The target was a class I SAM-dependent methyltransferase from Methylorubrum: MSDRFSHSGRDYKLILKDIHDFMQPKTYLEIGTREGYTLALASCDSIAVDPFFVIEGNPVGKRKKTFYFQTTSDDFFKNNDPELVLKDKLDFCFLDGLHEWETLLRDFIDTEKCCNKNSIIAVHDCFPSDAAMASRADNGGWWTGDVWKLIPVLKQYRPDLNLFMIDAPPTGLLLITNLNPGSKKLGDEYFSIVQEWRDIELANYGLDKLFSDAQLIPTSSIERREDMSRYFWIS

The starting binder was a nanobody: QVQLQESGGGLVQPGGSLRLSCAASGSTSSINIAGWYRQPPGKQREWVATIFLSGSTLYADSVKGRFAISRDNAKNTVYLQMNDLKPEDTAVYYCNAFVGGKKSWGQGTQVTVSS

The site centred on target residues Asn162, Phe164, Gln215 to Pro218, and Ser229 to Trp233. The binder's Ile33 (CDR1), Phe52 and Leu58 (both CDR2) gathered around the target's helical Tyr231, while framework residues Tyr37 and Trp47 rested against neighbouring Arg230.

Numbering runs sequentially along each chain, with no antibody scheme, and every residue named here above 115 belongs to the target. All structures and binding changes came from computation, and none was measured.

## Variant 1: positions 52, 56 and 100

Predicted affinity with Phe52 to Ser, Ser56 to Tyr and Gly100 to Ser was badly compromised relative to the start. Phe52 had lain against the target's Asn162 and Tyr231, Ser56 had hydrogen-bonded to Asn162, and Gly100 in CDR3 had no steady partner. The variant could not be placed reliably, perhaps because it lost a packing ring and crowded a small polar site.

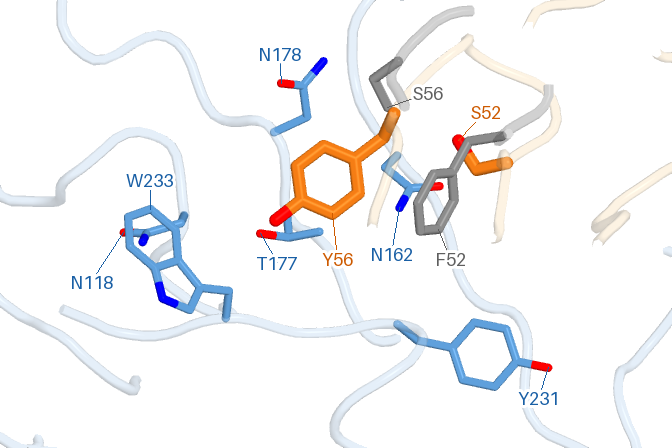
Ser56 to Tyr and Phe52 to Ser near Asn162 and Tyr231, with old side chains gray, new ones orange and target residues blue. These views use one predicted model apiece and draw its polar contacts as dashes; the text counts only contacts that most of the models share.

## Variant 2: positions 29, 54 and 58

Given Ser29 to Arg, Ser54 to His and Leu58 to Ile, the variant was expected to fall far short of the running best. Ser29 had made no lasting contact, but Ser54 had hydrogen-bonded to the target's Asn162, and Leu58 had touched Tyr231 and Trp233. No dependable pose emerged to show which mutation mattered.

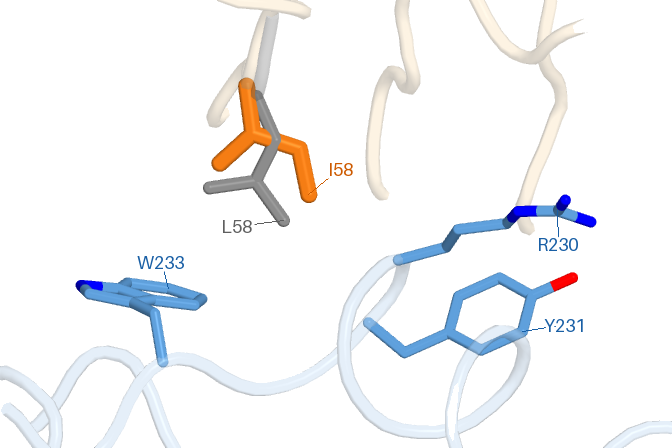
Leu58 to Ile, overlaid on the earlier pose beside target Tyr231 and Trp233.

## Variant 3: positions 54, 58 and 101

With Ser54 to Arg, Leu58 to Ser and Gly101 to Ser, the binder's modelled hold loosened sharply. Gly101 had only grazed the target's Leu216. The new placement was uncertain, but serine would offer Tyr231 less nonpolar surface than leucine, and arginine may have been too long to bond with Asn162.

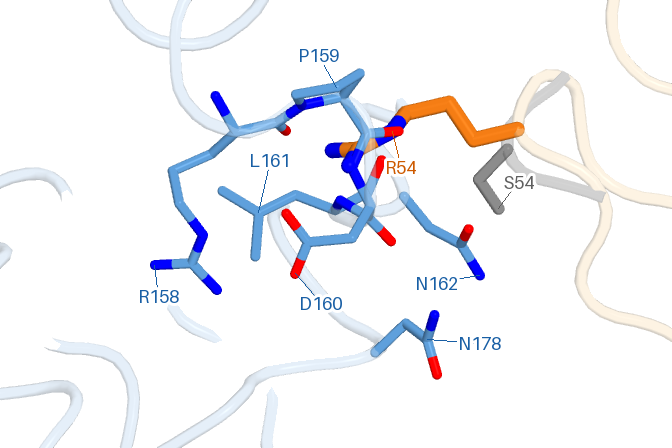
Ser54 to Arg, overlaid on the earlier pose near target Asp160 and Asn162.

## Variant 4: positions 33, 52 and 98

Changing Ile33 to Glu, Phe52 to Ile and Phe98 to Ile hurt predicted binding, plainly though less severely. Ile33 had sat against the target's Phe164, Ile217 and Tyr231, while Phe98 in CDR3 had brushed Pro218 and Tyr231. Burying a charge in that greasy patch is probably costly, although there was no trustworthy pose to confirm it.

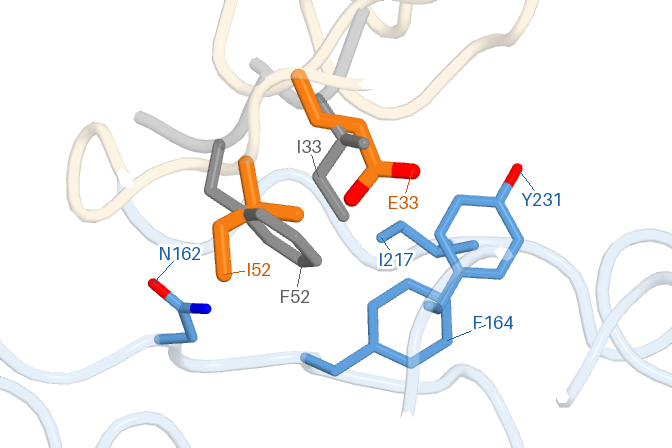
Ile33 to Glu and Phe52 to Ile, overlaid on the earlier pose by target Phe164, Ile217 and Tyr231.

## Variant 5: positions 52, 58 and 100

After Phe52 to Ser, Leu58 to Asp and Gly100 to Thr, affinity was predicted to drop steeply. Two hydrophobic neighbours of the target's Tyr231 became small and polar at once, which may explain why the binder found no convincing position.

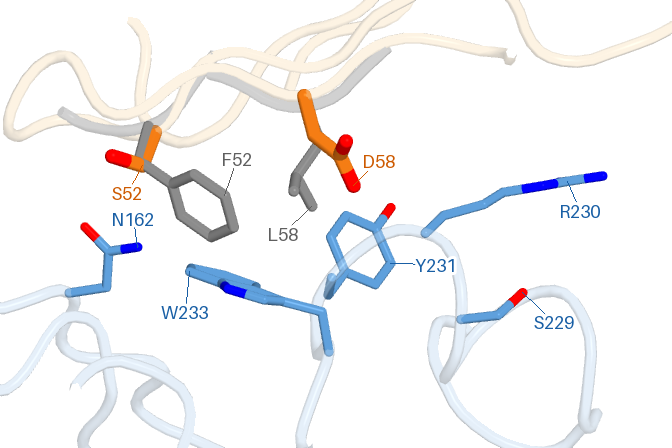
Leu58 to Asp and Phe52 to Ser, overlaid on the earlier pose around target Tyr231.

## Variant 6: positions 54, 58 and 103

What Ser54 to Asn, Leu58 to Arg and Lys103 to Gln did to predicted binding was strengthen it. Asn54 kept the hydrogen bond to the target's Asn162 and, with its longer reach, added one to the backbone of Asp160. Arg58 lay along Tyr231, Phe232 and Trp233 and hydrogen-bonded to the backbones of Ser229 and Phe232, as suits a long side chain with a polar tip.

In CDR3, Gln103 gave up lysine's hydrogen bond to Tyr231 and only skimmed that residue and Ser221. The new CDR2 bonds plausibly outweighed this loss, but no single mutation could be credited. All three were carried forward as the running best.

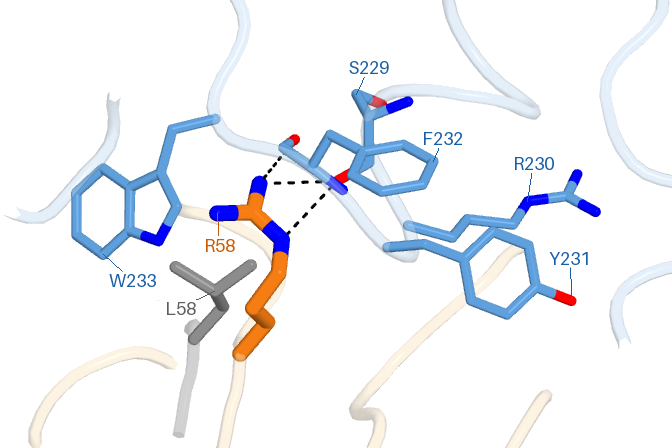
Leu58 to Arg beside target Ser229, Tyr231, Phe232 and Trp233.

## Variant 7: positions 32, 52 and 58

Computed affinity with Asn32 to Glu, Phe52 to Ile and Arg58 to Ile was heavily compromised. In the running best, Asn32 in CDR1 met the target's Gln215, and Phe52 spanned Asn162, Phe164, Gln215 and Tyr231. The new contacts were unresolved, but isoleucine can supply neither a broad ring nor arginine's hydrogen bonds.

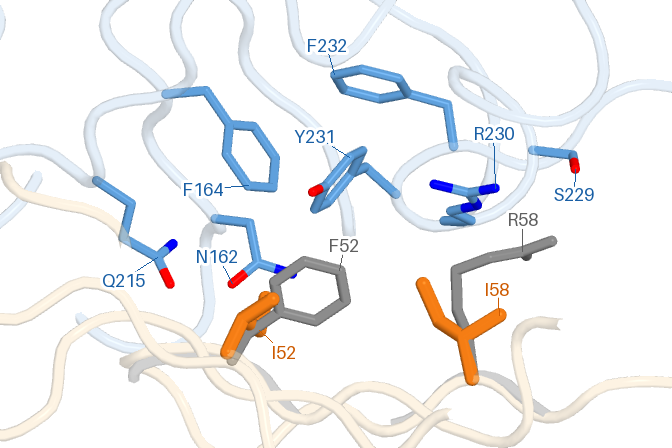
Arg58 to Ile and Phe52 to Ile, overlaid on the earlier pose near target Phe164, Tyr231 and Phe232.

## Variant 8: positions 52, 54 and 58

Given Phe52 to Leu, Asn54 to Asp and Arg58 to Lys, the variant was expected to trail the running best by a wide margin. These conservative-looking swaps left no reliable pose. Aspartate lacks asparagine's hydrogen-bond donor and would bring negative charge near the target's Asp160, one possible cause among the three.

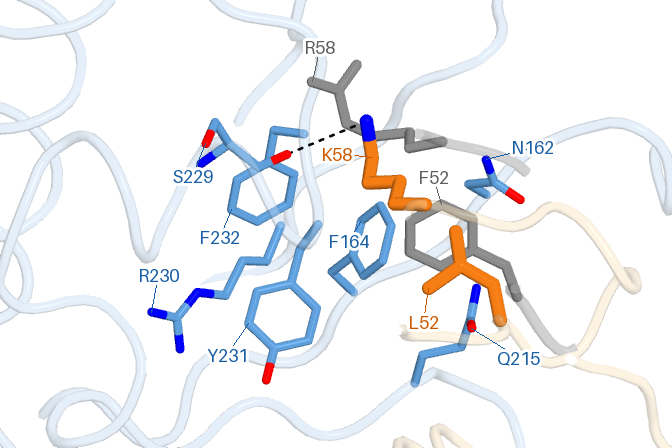
Arg58 to Lys and Phe52 to Leu with target Asn162, Phe164, Tyr231 and Phe232.

## Variant 9: positions 52, 56 and 58

With Phe52 to Tyr, Ser56 to Asp and Arg58 to Lys, the predicted grip slackened greatly. The binding geometry was unclear. An added hydroxyl and a new charge may have disturbed the contacts around the target's Asn162, and lysine may not have bridged two backbone sites as arginine had.

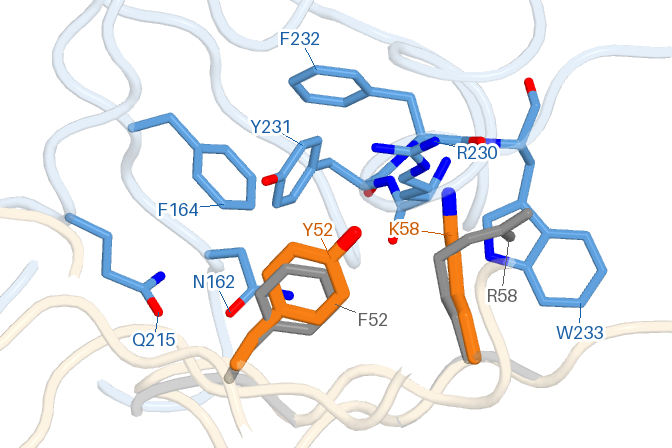
Arg58 to Lys and Phe52 to Tyr, overlaid on the earlier pose near target Asn162, Tyr231 and Phe232.

## Variant 10: positions 33, 58 and 98

Changing Ile33 to Val, Arg58 to Phe and Phe98 to Ile did great harm to modelled binding. Although no pose was credible, the smaller side chains at 33 and 98 may have thinned the packing on the target's Ile217 and Pro218. Phenylalanine also could not replace the hydrogen bonds of Arg58.

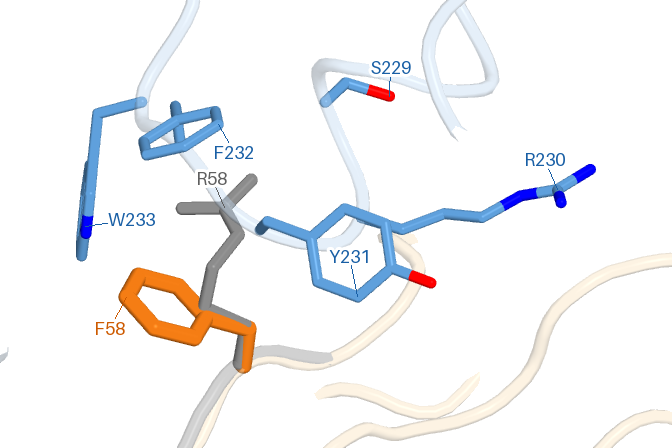
Arg58 to Phe, overlaid on the earlier pose beside target Ser229 to Trp233.

## Variant 11: positions 56, 58 and 99

After Ser56 to Thr, Arg58 to Leu and Val99 to Ala, affinity was predicted to rise. Thr56 preserved serine's hydrogen bond to the target's Asn162 while adding a methyl group. The restored Leu58 nestled against Tyr231 and Phe232 without arginine's backbone bonds, and position 99 in CDR3 had no steady contact before or after.

These contacts did not explain the gain, but they showed that arginine's bonds were dispensable in this combination. The variant became the running best.

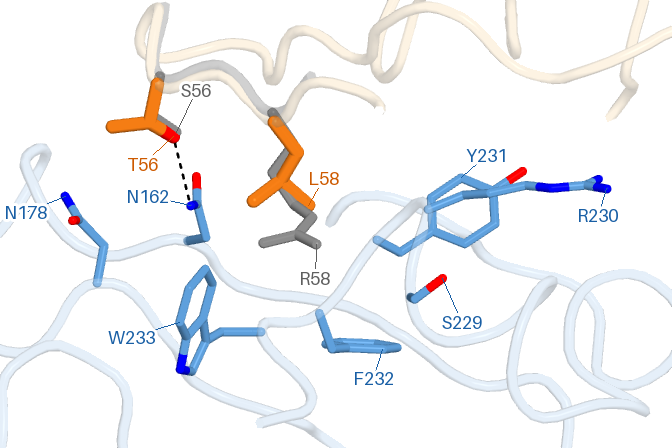
Arg58 to Leu and Ser56 to Thr with target Asn162, Tyr231 and Phe232.

## Variant 12: positions 33, 52 and 54

The effect of Ile33 to Asn, Phe52 to Ile and Asn54 to Asp was to weaken computed binding drastically. The binder adopted a different pose. Asn33 hydrogen-bonded to the target's Gln215 but lost isoleucine's packing, and Ile52 retained only Tyr231. Asp54 left Asp160 and Asn162 for a glancing contact with Arg230. One new hydrogen bond apparently could not repay those losses.

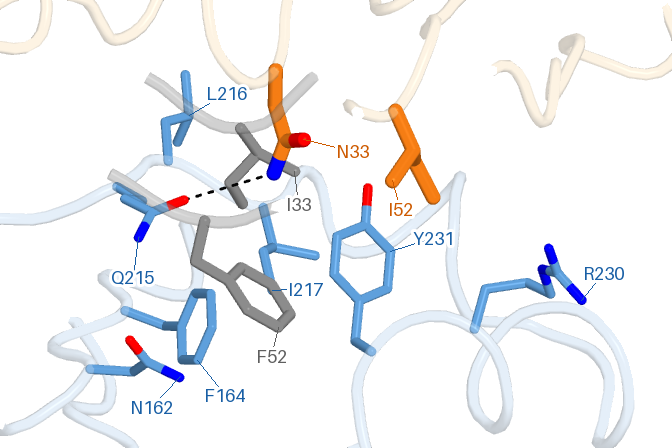
Ile33 to Asn and Phe52 to Ile with target Phe164, Gln215 and Tyr231.

## Variant 13: positions 52, 54 and 98

Predicted affinity with Phe52 to Leu, Asn54 to Arg and Phe98 to Tyr was severely reduced. Phe98 had rested on the target's Pro218 and Tyr231. With no clear placement, the effect of its new hydroxyl could not be separated from losing the ring at 52 and the compact amide at 54.

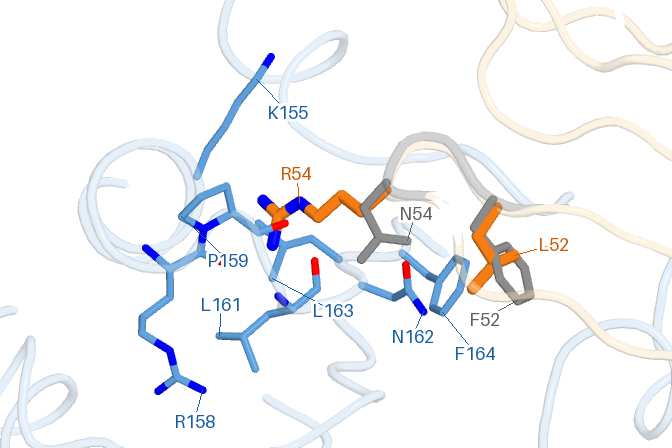
Phe52 to Leu and Asn54 to Arg, overlaid on the earlier pose near target Pro159, Asn162 and Phe164.

## Variant 14: positions 28, 33 and 58

Given Thr28 to Ile, Ile33 to Asn and Leu58 to Arg, the variant was expected to bind far less well than the running best. Its pose was uncertain. Thr28 had no regular target partner and Arg58 had been accommodated earlier, so suspicion fell on the polar Asn33, replacing a side chain that had covered the target's Phe164 and Ile217.

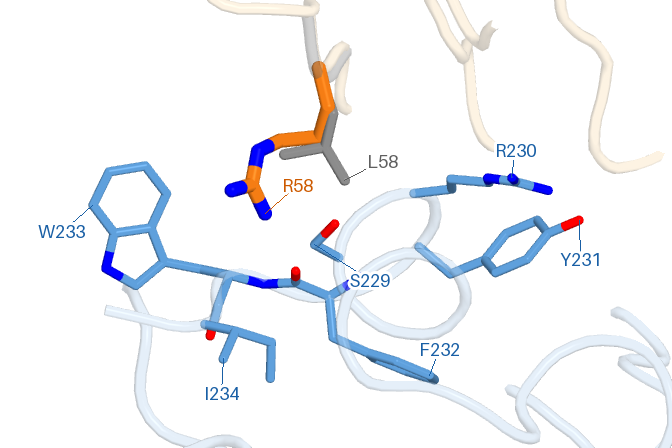
Leu58 to Arg, overlaid on the earlier pose beside target Tyr231, Phe232 and Trp233.

## Variant 15: positions 32, 53 and 54

With Asn32 to Asp, Leu53 to Phe and Asn54 to Tyr, the modelled hold became much looser. Asn32 and Leu53 had both leaned on the target's Gln215, with Leu53 also bonding to it through its own backbone. New charge and bulk may have upset this polar edge, though no firm pose showed how.

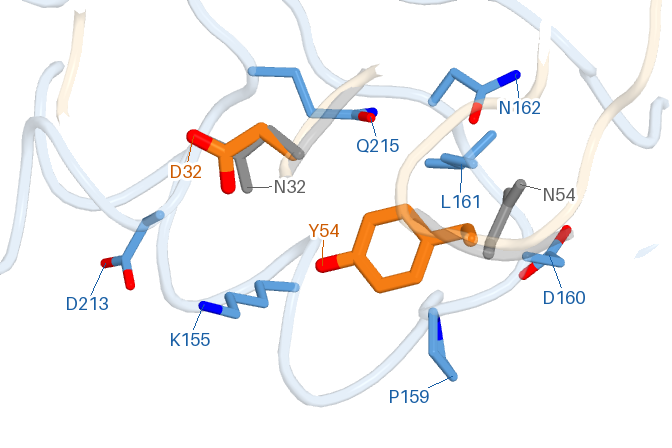
Asn54 to Tyr and Asn32 to Asp, overlaid on the earlier pose near target Asp160, Asn162 and Gln215.

## Variant 16: positions 54, 58 and 98

Changing Asn54 to Gly, Leu58 to Phe and Phe98 to His hurt predicted binding badly. The new contacts could not be established. Glycine has no side chain to bond with the target's Asp160 or Asn162, and a bulkier residue at 58 and a more polar ring at 98 may have fitted poorly around Tyr231.

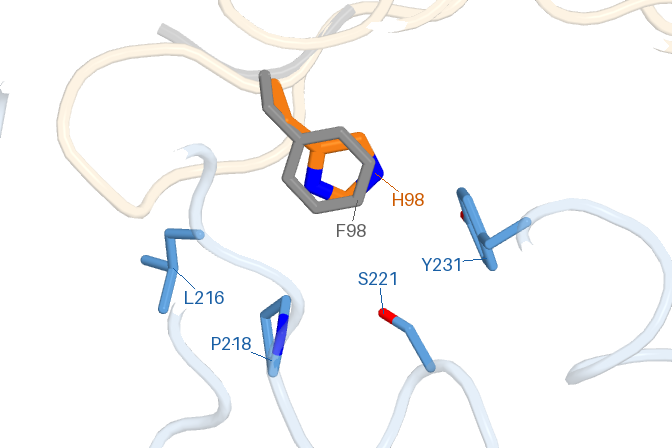
Phe98 to His, overlaid on the earlier pose near target Pro218 and Tyr231.

## The resulting design

The best design overall was variant 11: QVQLQESGGGLVQPGGSLRLSCAASGSTSSINIAGWYRQPPGKQREWVATIFLNGTTLYADSVKGRFAISRDNAKNTVYLQMNDLKPEDTAVYYCNAFAGGKQSWGQGTQVTVSS

It carried Ser54 to Asn, Ser56 to Thr, Val99 to Ala and Lys103 to Gln. Its predicted binding was far better than the start's, with moderate confidence in the modelled interface.

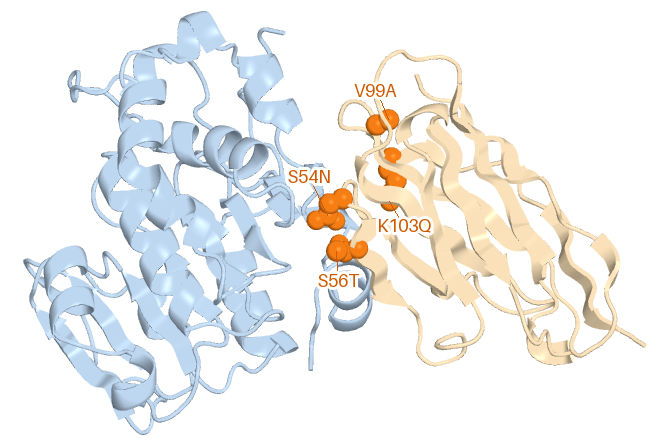
The final complex, with the target pale blue, the binder pale orange and side chains that differ from the start as orange spheres.

## What this target wants

The predictions favored hydrophobic packing around the target's Tyr231, Phe164 and Ile217, supplied by the binder's Ile33, Phe52 and Phe98. Every variant that altered one of these fared worse, though always alongside other mutations. Position 58 accepted leucine or arginine, both able to lie against Tyr231, with leucine in the best design.

Around that core, they favored compact, neutral hydrogen bonders: Asn54 for the target's Asp160 backbone and Asn162, and threonine or serine at 56 for Asn162. The binder's Asn32 and Leu53 met Gln215. Its Tyr37, Trp47 and Thr50 engaged Arg230 but were never varied.

With the caution that no mutation was tested alone, the predictions argued against acidic residues at binder positions 32, 33, 54, 56 and 58, bulky ones at 54 and 56, and anything that shrank the core or made it more polar.